# Designing a minibinder for a bacterial DUF3037 domain-containing protein

Target sequence: MHAPEVYDYAIVRVVPRVEREEFINAGVILSCQRTGFLQAAIALDEARLLALDPHADIDTVRRHLAAIVAICAGDEACGPIARLPYRQRFHWLTAKRSAIIQTSPVHTGRCTDAAAALEHIMDRMVRPLP

Starting binder: GSSFEERFESLFELALNGDSEEALKKLGIKFAEAKSEGDEYWEEFRKVVKKFSPEQFKKILSLLFNGLSPLYEDFADFFERLR

All structures and binding outcomes here come from computation, and none has been measured.

## 1. L24M/D74L

Does L24M/D74L help, hurt or make no difference?

Prediction: It hurts badly, so the starting binder remains the reference, the design to beat. There, L24 in helix 2 rests on target P80, and D74 in helix 5 on target A99. The variant has no reliable pose to show which swap is responsible.

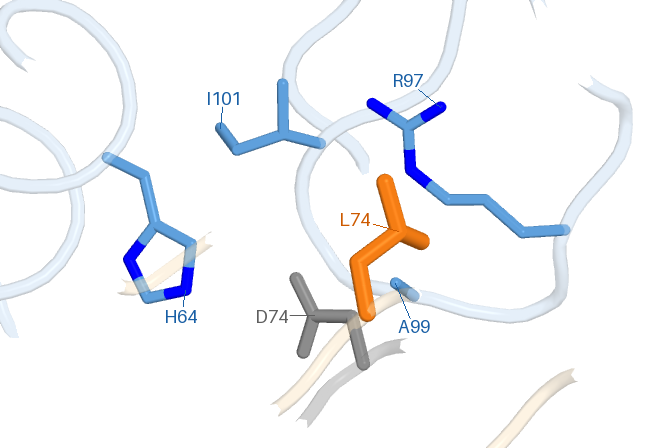
D74L overlaid on the earlier pose near target H64, R97, A99 and I101, with the old side chain gray, the new one orange and target residues blue. Throughout, dashed lines are the polar contacts of just the one model drawn; only those that persist from model to model count as bonds in the text.

## 2. A32I/N66G

Where does A32I/N66G land relative to the reference?

Prediction: Far below it. A32I enlarges a helix 2 side chain facing target W92, while N66G removes a loop side chain that hydrogen-bonds to the backbone of target A77. The model cannot place the variant confidently, leaving the cause open.

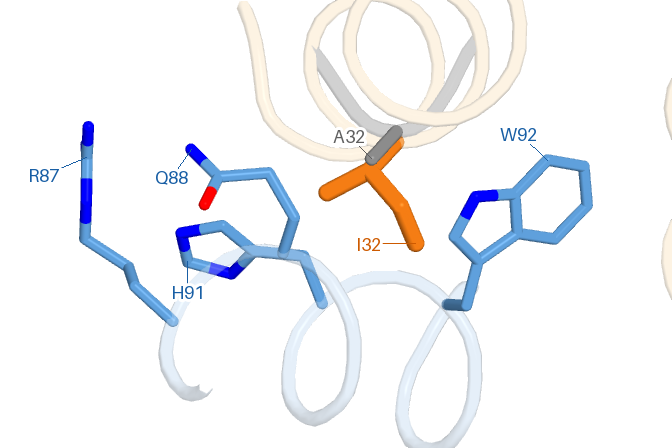
A32I overlaid on the earlier pose beside target R87, Q88, H91 and W92.

## 3. F31I/A32I/S36R

How is binding affected by F31I/A32I/S36R?

Prediction: Very positively, and this becomes the reference. In helix 2, I31 keeps the phenylalanine's contact with target W92, while I32 extends beyond W92 to target Q88 and H91. Unlike the serine, R36 also reaches H91, though it nears the like charge of target R87. Broader packing plausibly explains the gain, but the swaps share the credit.

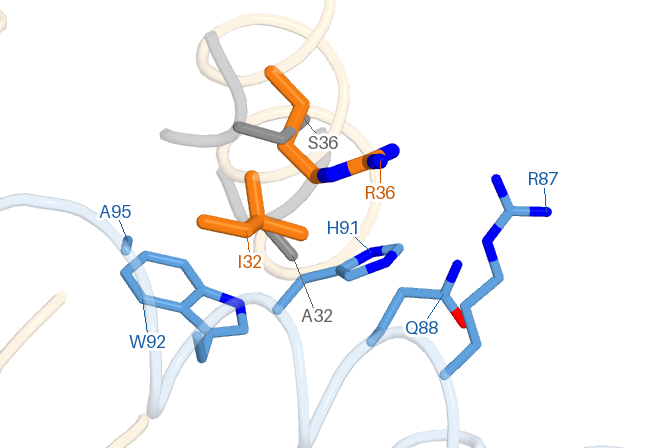
A32I and S36R with target R87, Q88, H91, W92 and A95.

## 4. I31V/I32L/L64I

How would you rate I31V/I32L/L64I?

Prediction: It hurts greatly, and no dependable pose emerges. All three original residues touch target W92, and L64 in helix 4 also meets target P80 and I81. The swaps stay hydrophobic but alter size or branching, suggesting that shape matters here.

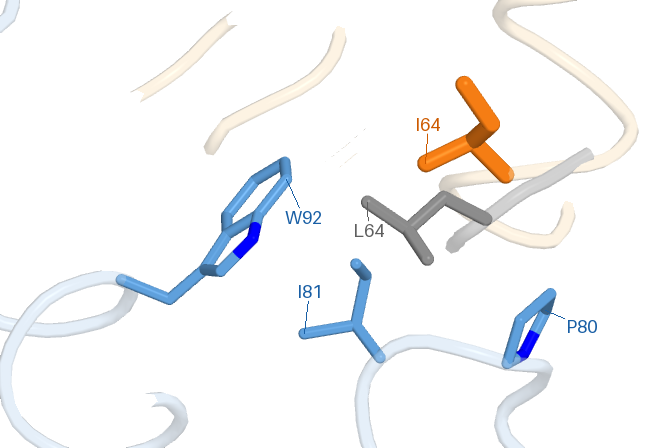
L64I beside target P80, I81 and W92.

## 5. D74L/L82I

Does D74L/L82I finish above, below or level with the reference?

Prediction: Above it, and both swaps carry forward. D74 lay against target R97 and S98, hydrogen-bonding to the S98 backbone. In a shifted pose, L74 packs against target H64, I68 and I101, and its backbone hydrogen-bonds to target R97. Position 82 makes no lasting contact either way, so leucine's fit to this largely nonpolar patch is the likelier cause. D74L fared poorly in variant 1, but with a different partner swap and background.

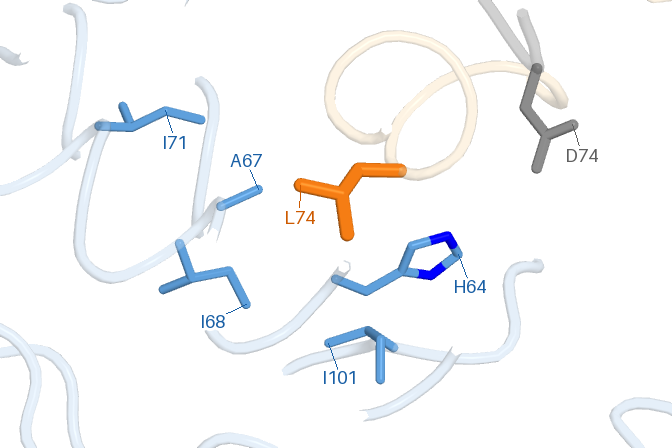
D74L with target H64, A67, I68, I71 and I101, the old binder overlaid on the new pose.

## 6. N66G/P70A

What does N66G/P70A do to binding?

Prediction: It improves it, giving a new reference. G66 gives up the hydrogen bond to target A77 and only grazes target C78, G79 and P80. In helix 5, P70 packed against target R63, whereas A70 just brushes that area. These contacts do not explain the gain; more backbone freedom might.

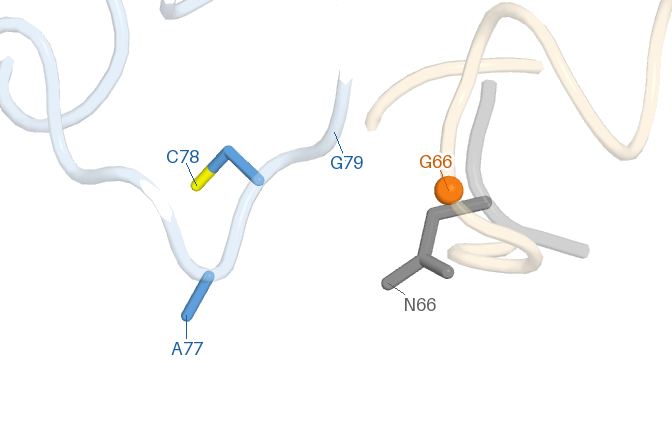
N66G beside target A77, C78 and G79.

## 7. E21Y/E73P/L74Q

Is E21Y/E73P/L74Q helpful, harmful or neutral?

Prediction: Very harmful, with no trustworthy pose. The swaps remove the salt bridges from E21 to target R83 and from E73 to target R63, and make the hydrophobic position 74 polar. Proline may also disturb helix 5.

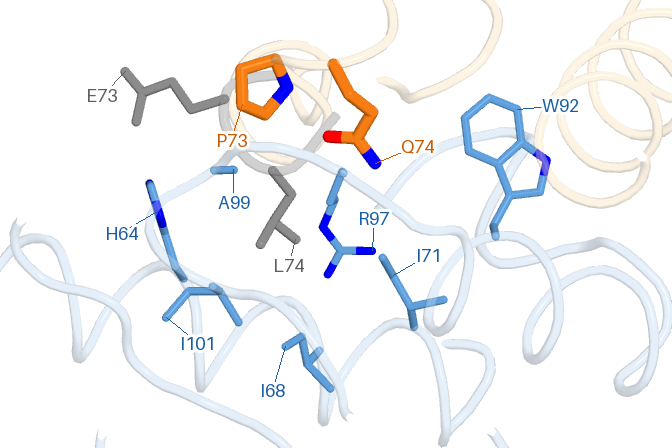
L74Q and E73P overlaid on the earlier pose near target H64, I68, R97 and I101.

## 8. K25E/Q56E

Where does K25E/Q56E stand against the reference?

Prediction: About level, so the reference stays. In helix 2, E25 retains the lysine's contact with target L84 and adds a salt bridge to target R83. Position 56 stays off the interface. Binder E21 already pairs with R83 in the reference, so another acid may add little.

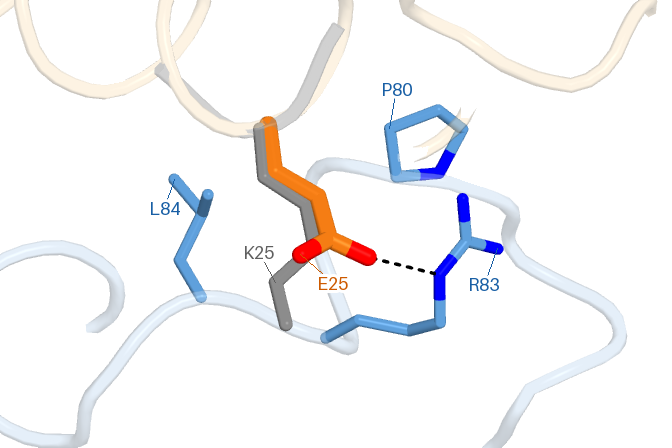
K25E with target P80, R83 and L84.

## 9. L64M/L71A

How does binding respond to L64M/L71A?

Prediction: Negatively. M64 still packs against target I81 and W92, adding a backbone hydrogen bond with I81. The smaller A71 still touches target C78, but binder L68 no longer does. Thinner packing there or methionine's flexibility could be the cost.

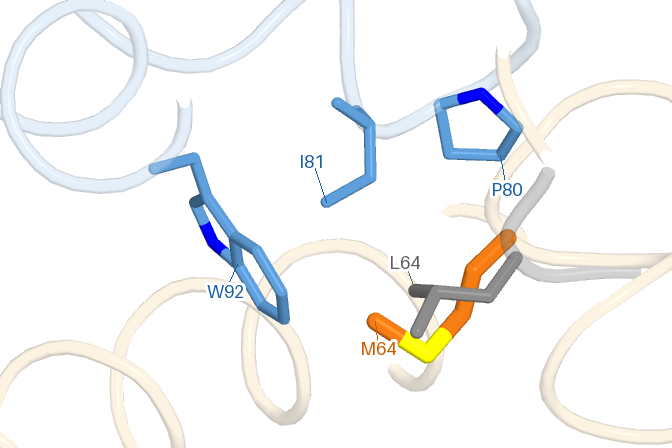
L64M next to target P80, I81 and W92.

## 10. G18E/K25E/E80I

Does G18E/K25E/E80I help or hurt?

Prediction: Neither, to any clear degree, and it is not kept. E25 again bridges to target R83, now touching target P80 as well as L84. Binder positions 18 and 80 have no stable target contact before or after.

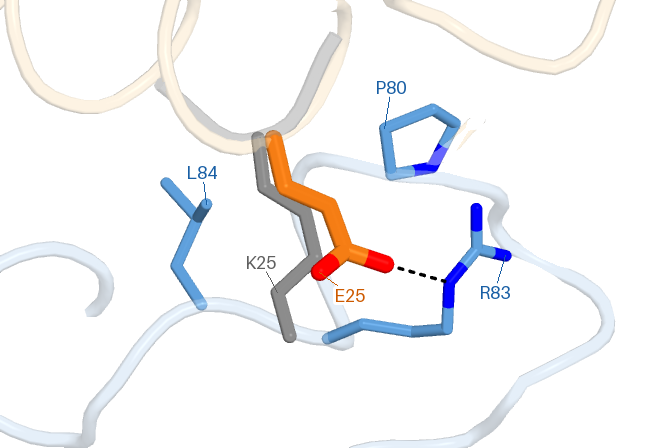
K25E near target P80, R83 and L84.

## 11. K25E/K35R/P54K

Where does K25E/K35R/P54K rank beside the reference?

Prediction: On par, leaving the reference unchanged. R35 skims target K96 as the lysine did, and position 54 remains out of contact. The salt bridge from E25 to target R83 forms once more, again without a net benefit.

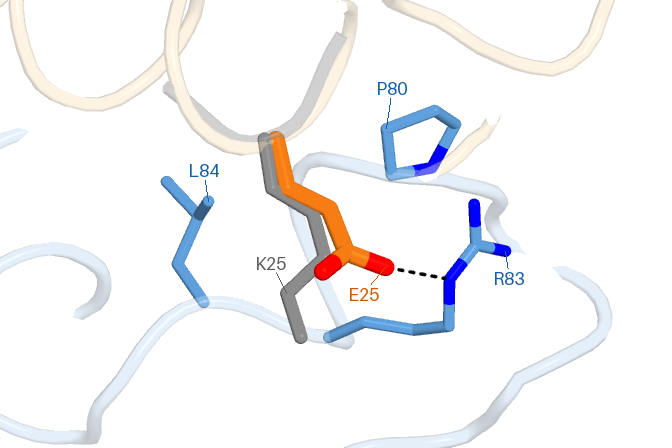
K25E alongside target P80, R83 and L84.

## 12. A70N/E73K/L74K

How is binding affected by A70N/E73K/L74K?

Prediction: Very negatively, and the pose is uncertain. N70 enlarges a residue close to target R63, H64 and A67. K73 reverses the charge that paired with R63, and K74 puts a charge where leucine met target I68 and I101. Repulsion and lost hydrophobic packing are both plausible.

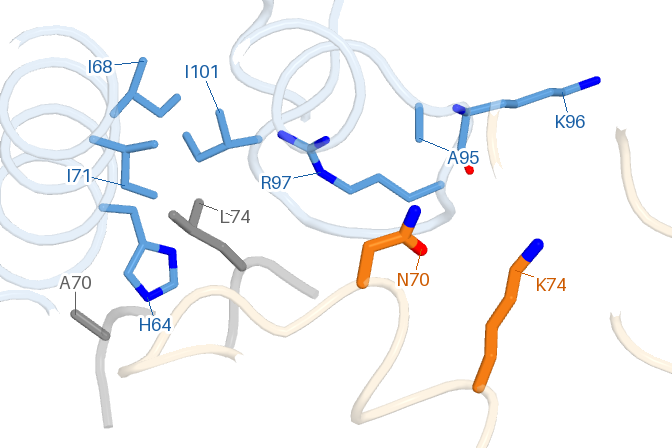
L74K and A70N overlaid on the earlier pose near target H64, I68, R97 and I101.

## 13. R36N/L74A/F75Y

How would you rate R36N/L74A/F75Y?

Prediction: It hurts severely, leaving no convincing pose. N36 shortens the side chain that reached target H91, and A74 removes most of the leucine's packing surface. Y75 adds a hydroxyl where phenylalanine nestles among target I71, W92, L93 and R97. Any of these could contribute.

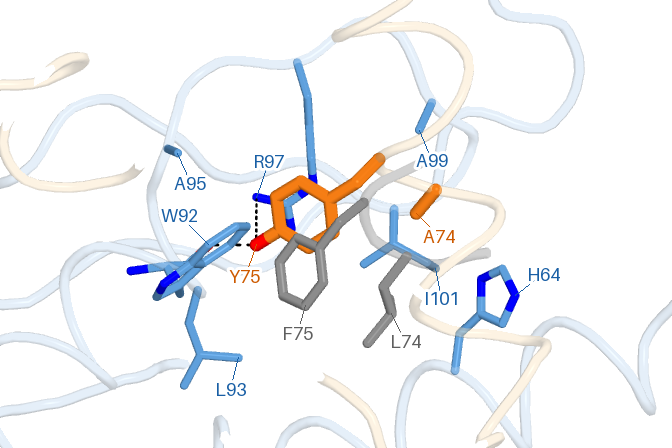
L74A and F75Y with target H64, W92, L93, R97 and I101.

## 14. F65L/S69P/F78N

Where does F65L/S69P/F78N land relative to the reference?

Prediction: Far below it. F65 in helix 4 packed against target I81 and W92, but L65 only grazes target C78 and I81. F78 in helix 5 covered target W92, A95 and R97, which N78 merely brushes. P69 loses the serine's faint contact with target R63. Losing the aromatic packing probably matters most.

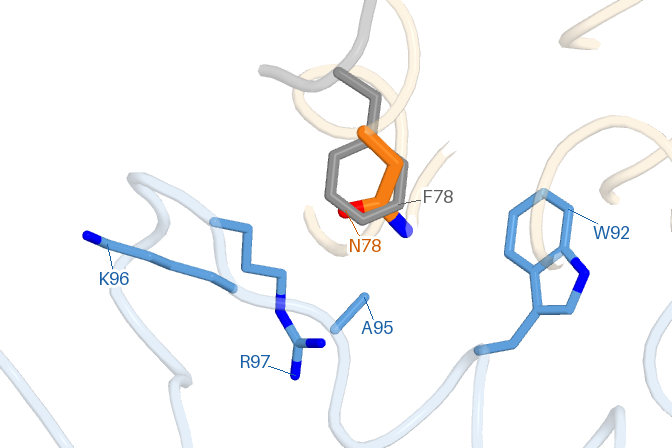
F78N beside target W92, A95, K96 and R97.

## 15. L24M/L64M

What does L24M/L64M do to binding?

Prediction: It weakens it. M24 still meets target P80, and M64 still meets target I81 and W92, so the contacts offer no explanation. Both swaps have appeared in other losing variants, hinting that leucine's branched shape fits better.

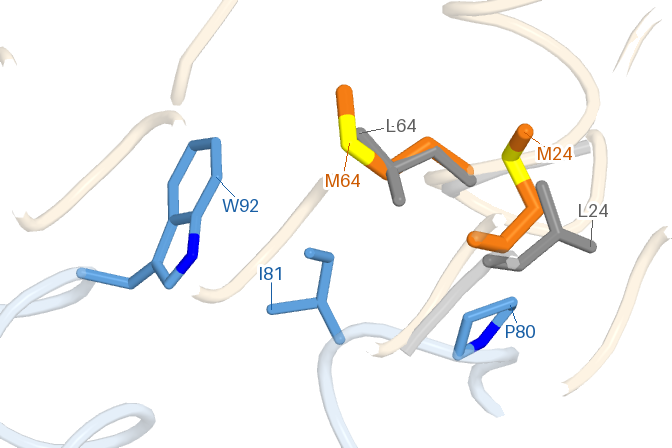
L64M and L24M with target P80, I81 and W92.

## 16. I29V/Y72V

Is I29V/Y72V helpful, harmful or neutral?

Prediction: Harmful. V29 in helix 2 keeps the isoleucine's contacts with target L84 and Q88, and position 72 has no steady contact either way. However, binder L74 loses its packing against target H64 and its hydrogen bond to target R97, suggesting an indirect effect on helix 5.

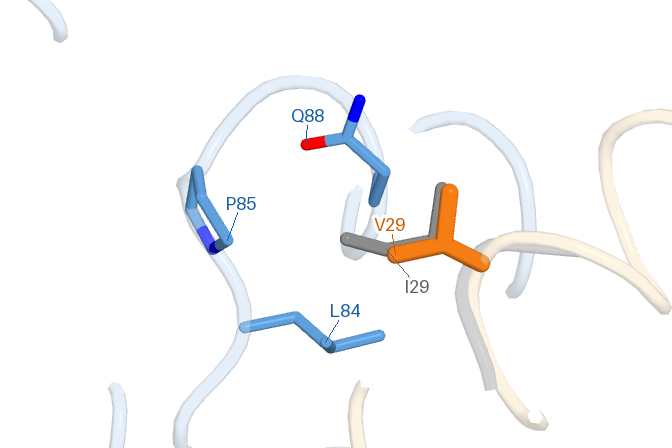
I29V next to target L84, P85 and Q88.

## 17. K25N/L64I

Does K25N/L64I finish above, below or level with the reference?

Prediction: Far below, with no reliable pose. N25 shortens the side chain lying on target L84, and I64 moves a branch closer to the backbone beside target I81 and W92. Variant 4 shares L64I and its outcome, casting suspicion on that swap without isolating it.

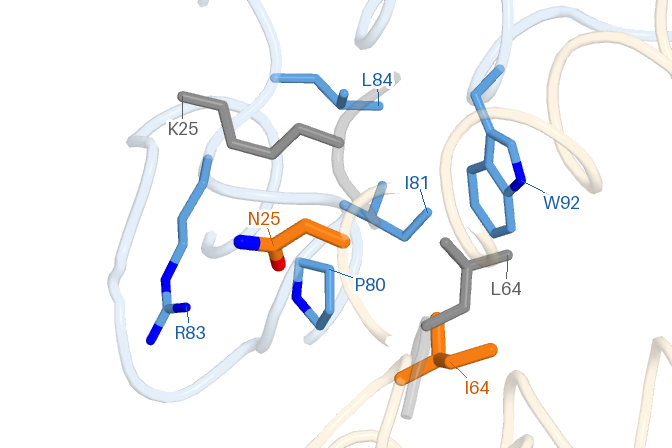
L64I and K25N with target P80, I81, R83, L84 and W92.

## 18. E21L/L24W

How does binding respond to E21L/L24W?

Prediction: Very negatively. L21 cannot form the glutamate's salt bridge with target R83, and W24 may be too bulky for the leucine's place against target P80. Without a credible pose, both explanations are tentative.

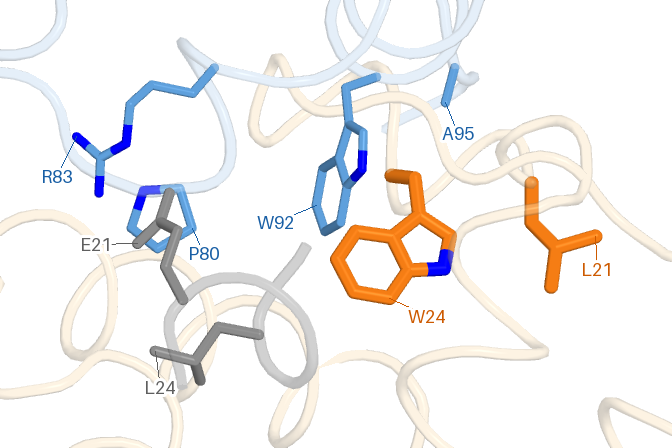
E21L and L24W overlaid on the earlier pose near target P80, R83, W92 and A95.

## 19. L71E/F75Y/F78M

Does L71E/F75Y/F78M help, hurt or make no difference?

Prediction: It hurts badly, and the model settles on no pose. E71 brings a charge to the contact with target C78, while Y75 and M78 replace phenylalanines that pack against target W92 and R97. This face of helix 5 probably favors its original nonpolar side chains.

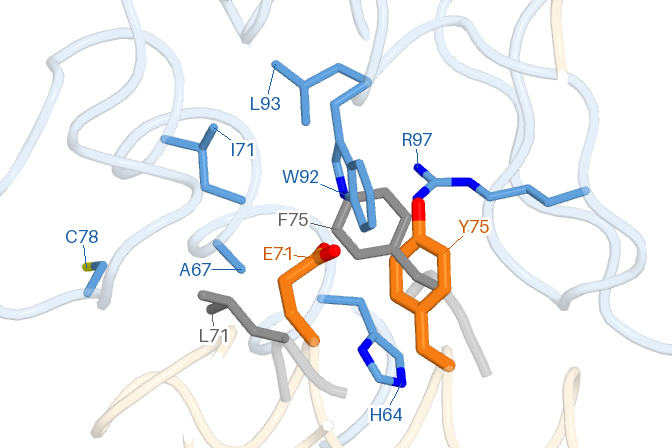
F75Y and L71E overlaid on the earlier pose near target I71, C78, W92, L93 and R97.

## What does this target want from a binder?

The best design is variant 6, which carries F31I/A32I/S36R/N66G/P70A/D74L/L82I. It is predicted to bind far better than the start, with a confidently modelled interface.

Final binder: GSSFEERFESLFELALNGDSEEALKKLGIKIIEAKREGDEYWEEFRKVVKKFSPEQFKKILSLLFGGLSALYELFADFFERIR

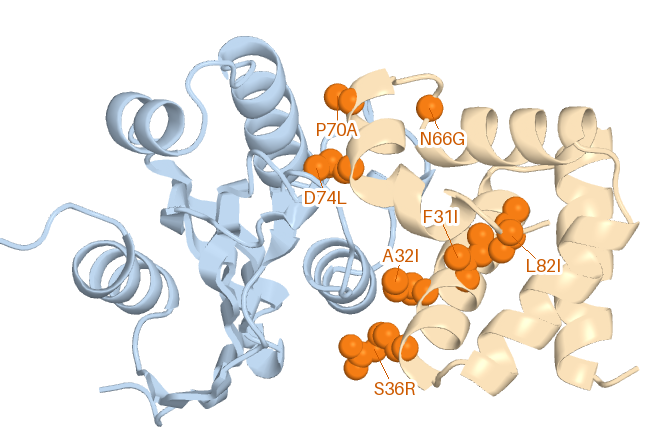
The final complex, with the target pale blue, the binder pale orange and side chains that differ from the start as orange spheres.

The predictions favor a hydrophobic cluster around target W92, supplied by binder I31, I32, L64, F65, F75 and F78, with a backbone hydrogen bond from G28. They also favor leucine at binder position 74 against target H64, I68 and I101, at 24 against target P80, and at 71 against target C78. Binder I29 covers target L84 and Q88, and the long R36 reaches target H91.

Around this core, the predictions favor acids at binder positions 21 and 73, paired with target R83 and R63, while another acid at 25 brings no clear gain. Small residues at 66 and 70 do well together.

Most swaps are tested only in combination, so individual preferences remain inferences. With that caveat, the predictions favor avoiding polar or smaller residues at binder positions 71 and 74, replacements for the phenylalanines at 65, 75 and 78, and even similar hydrophobic substitutes for L24 and L64.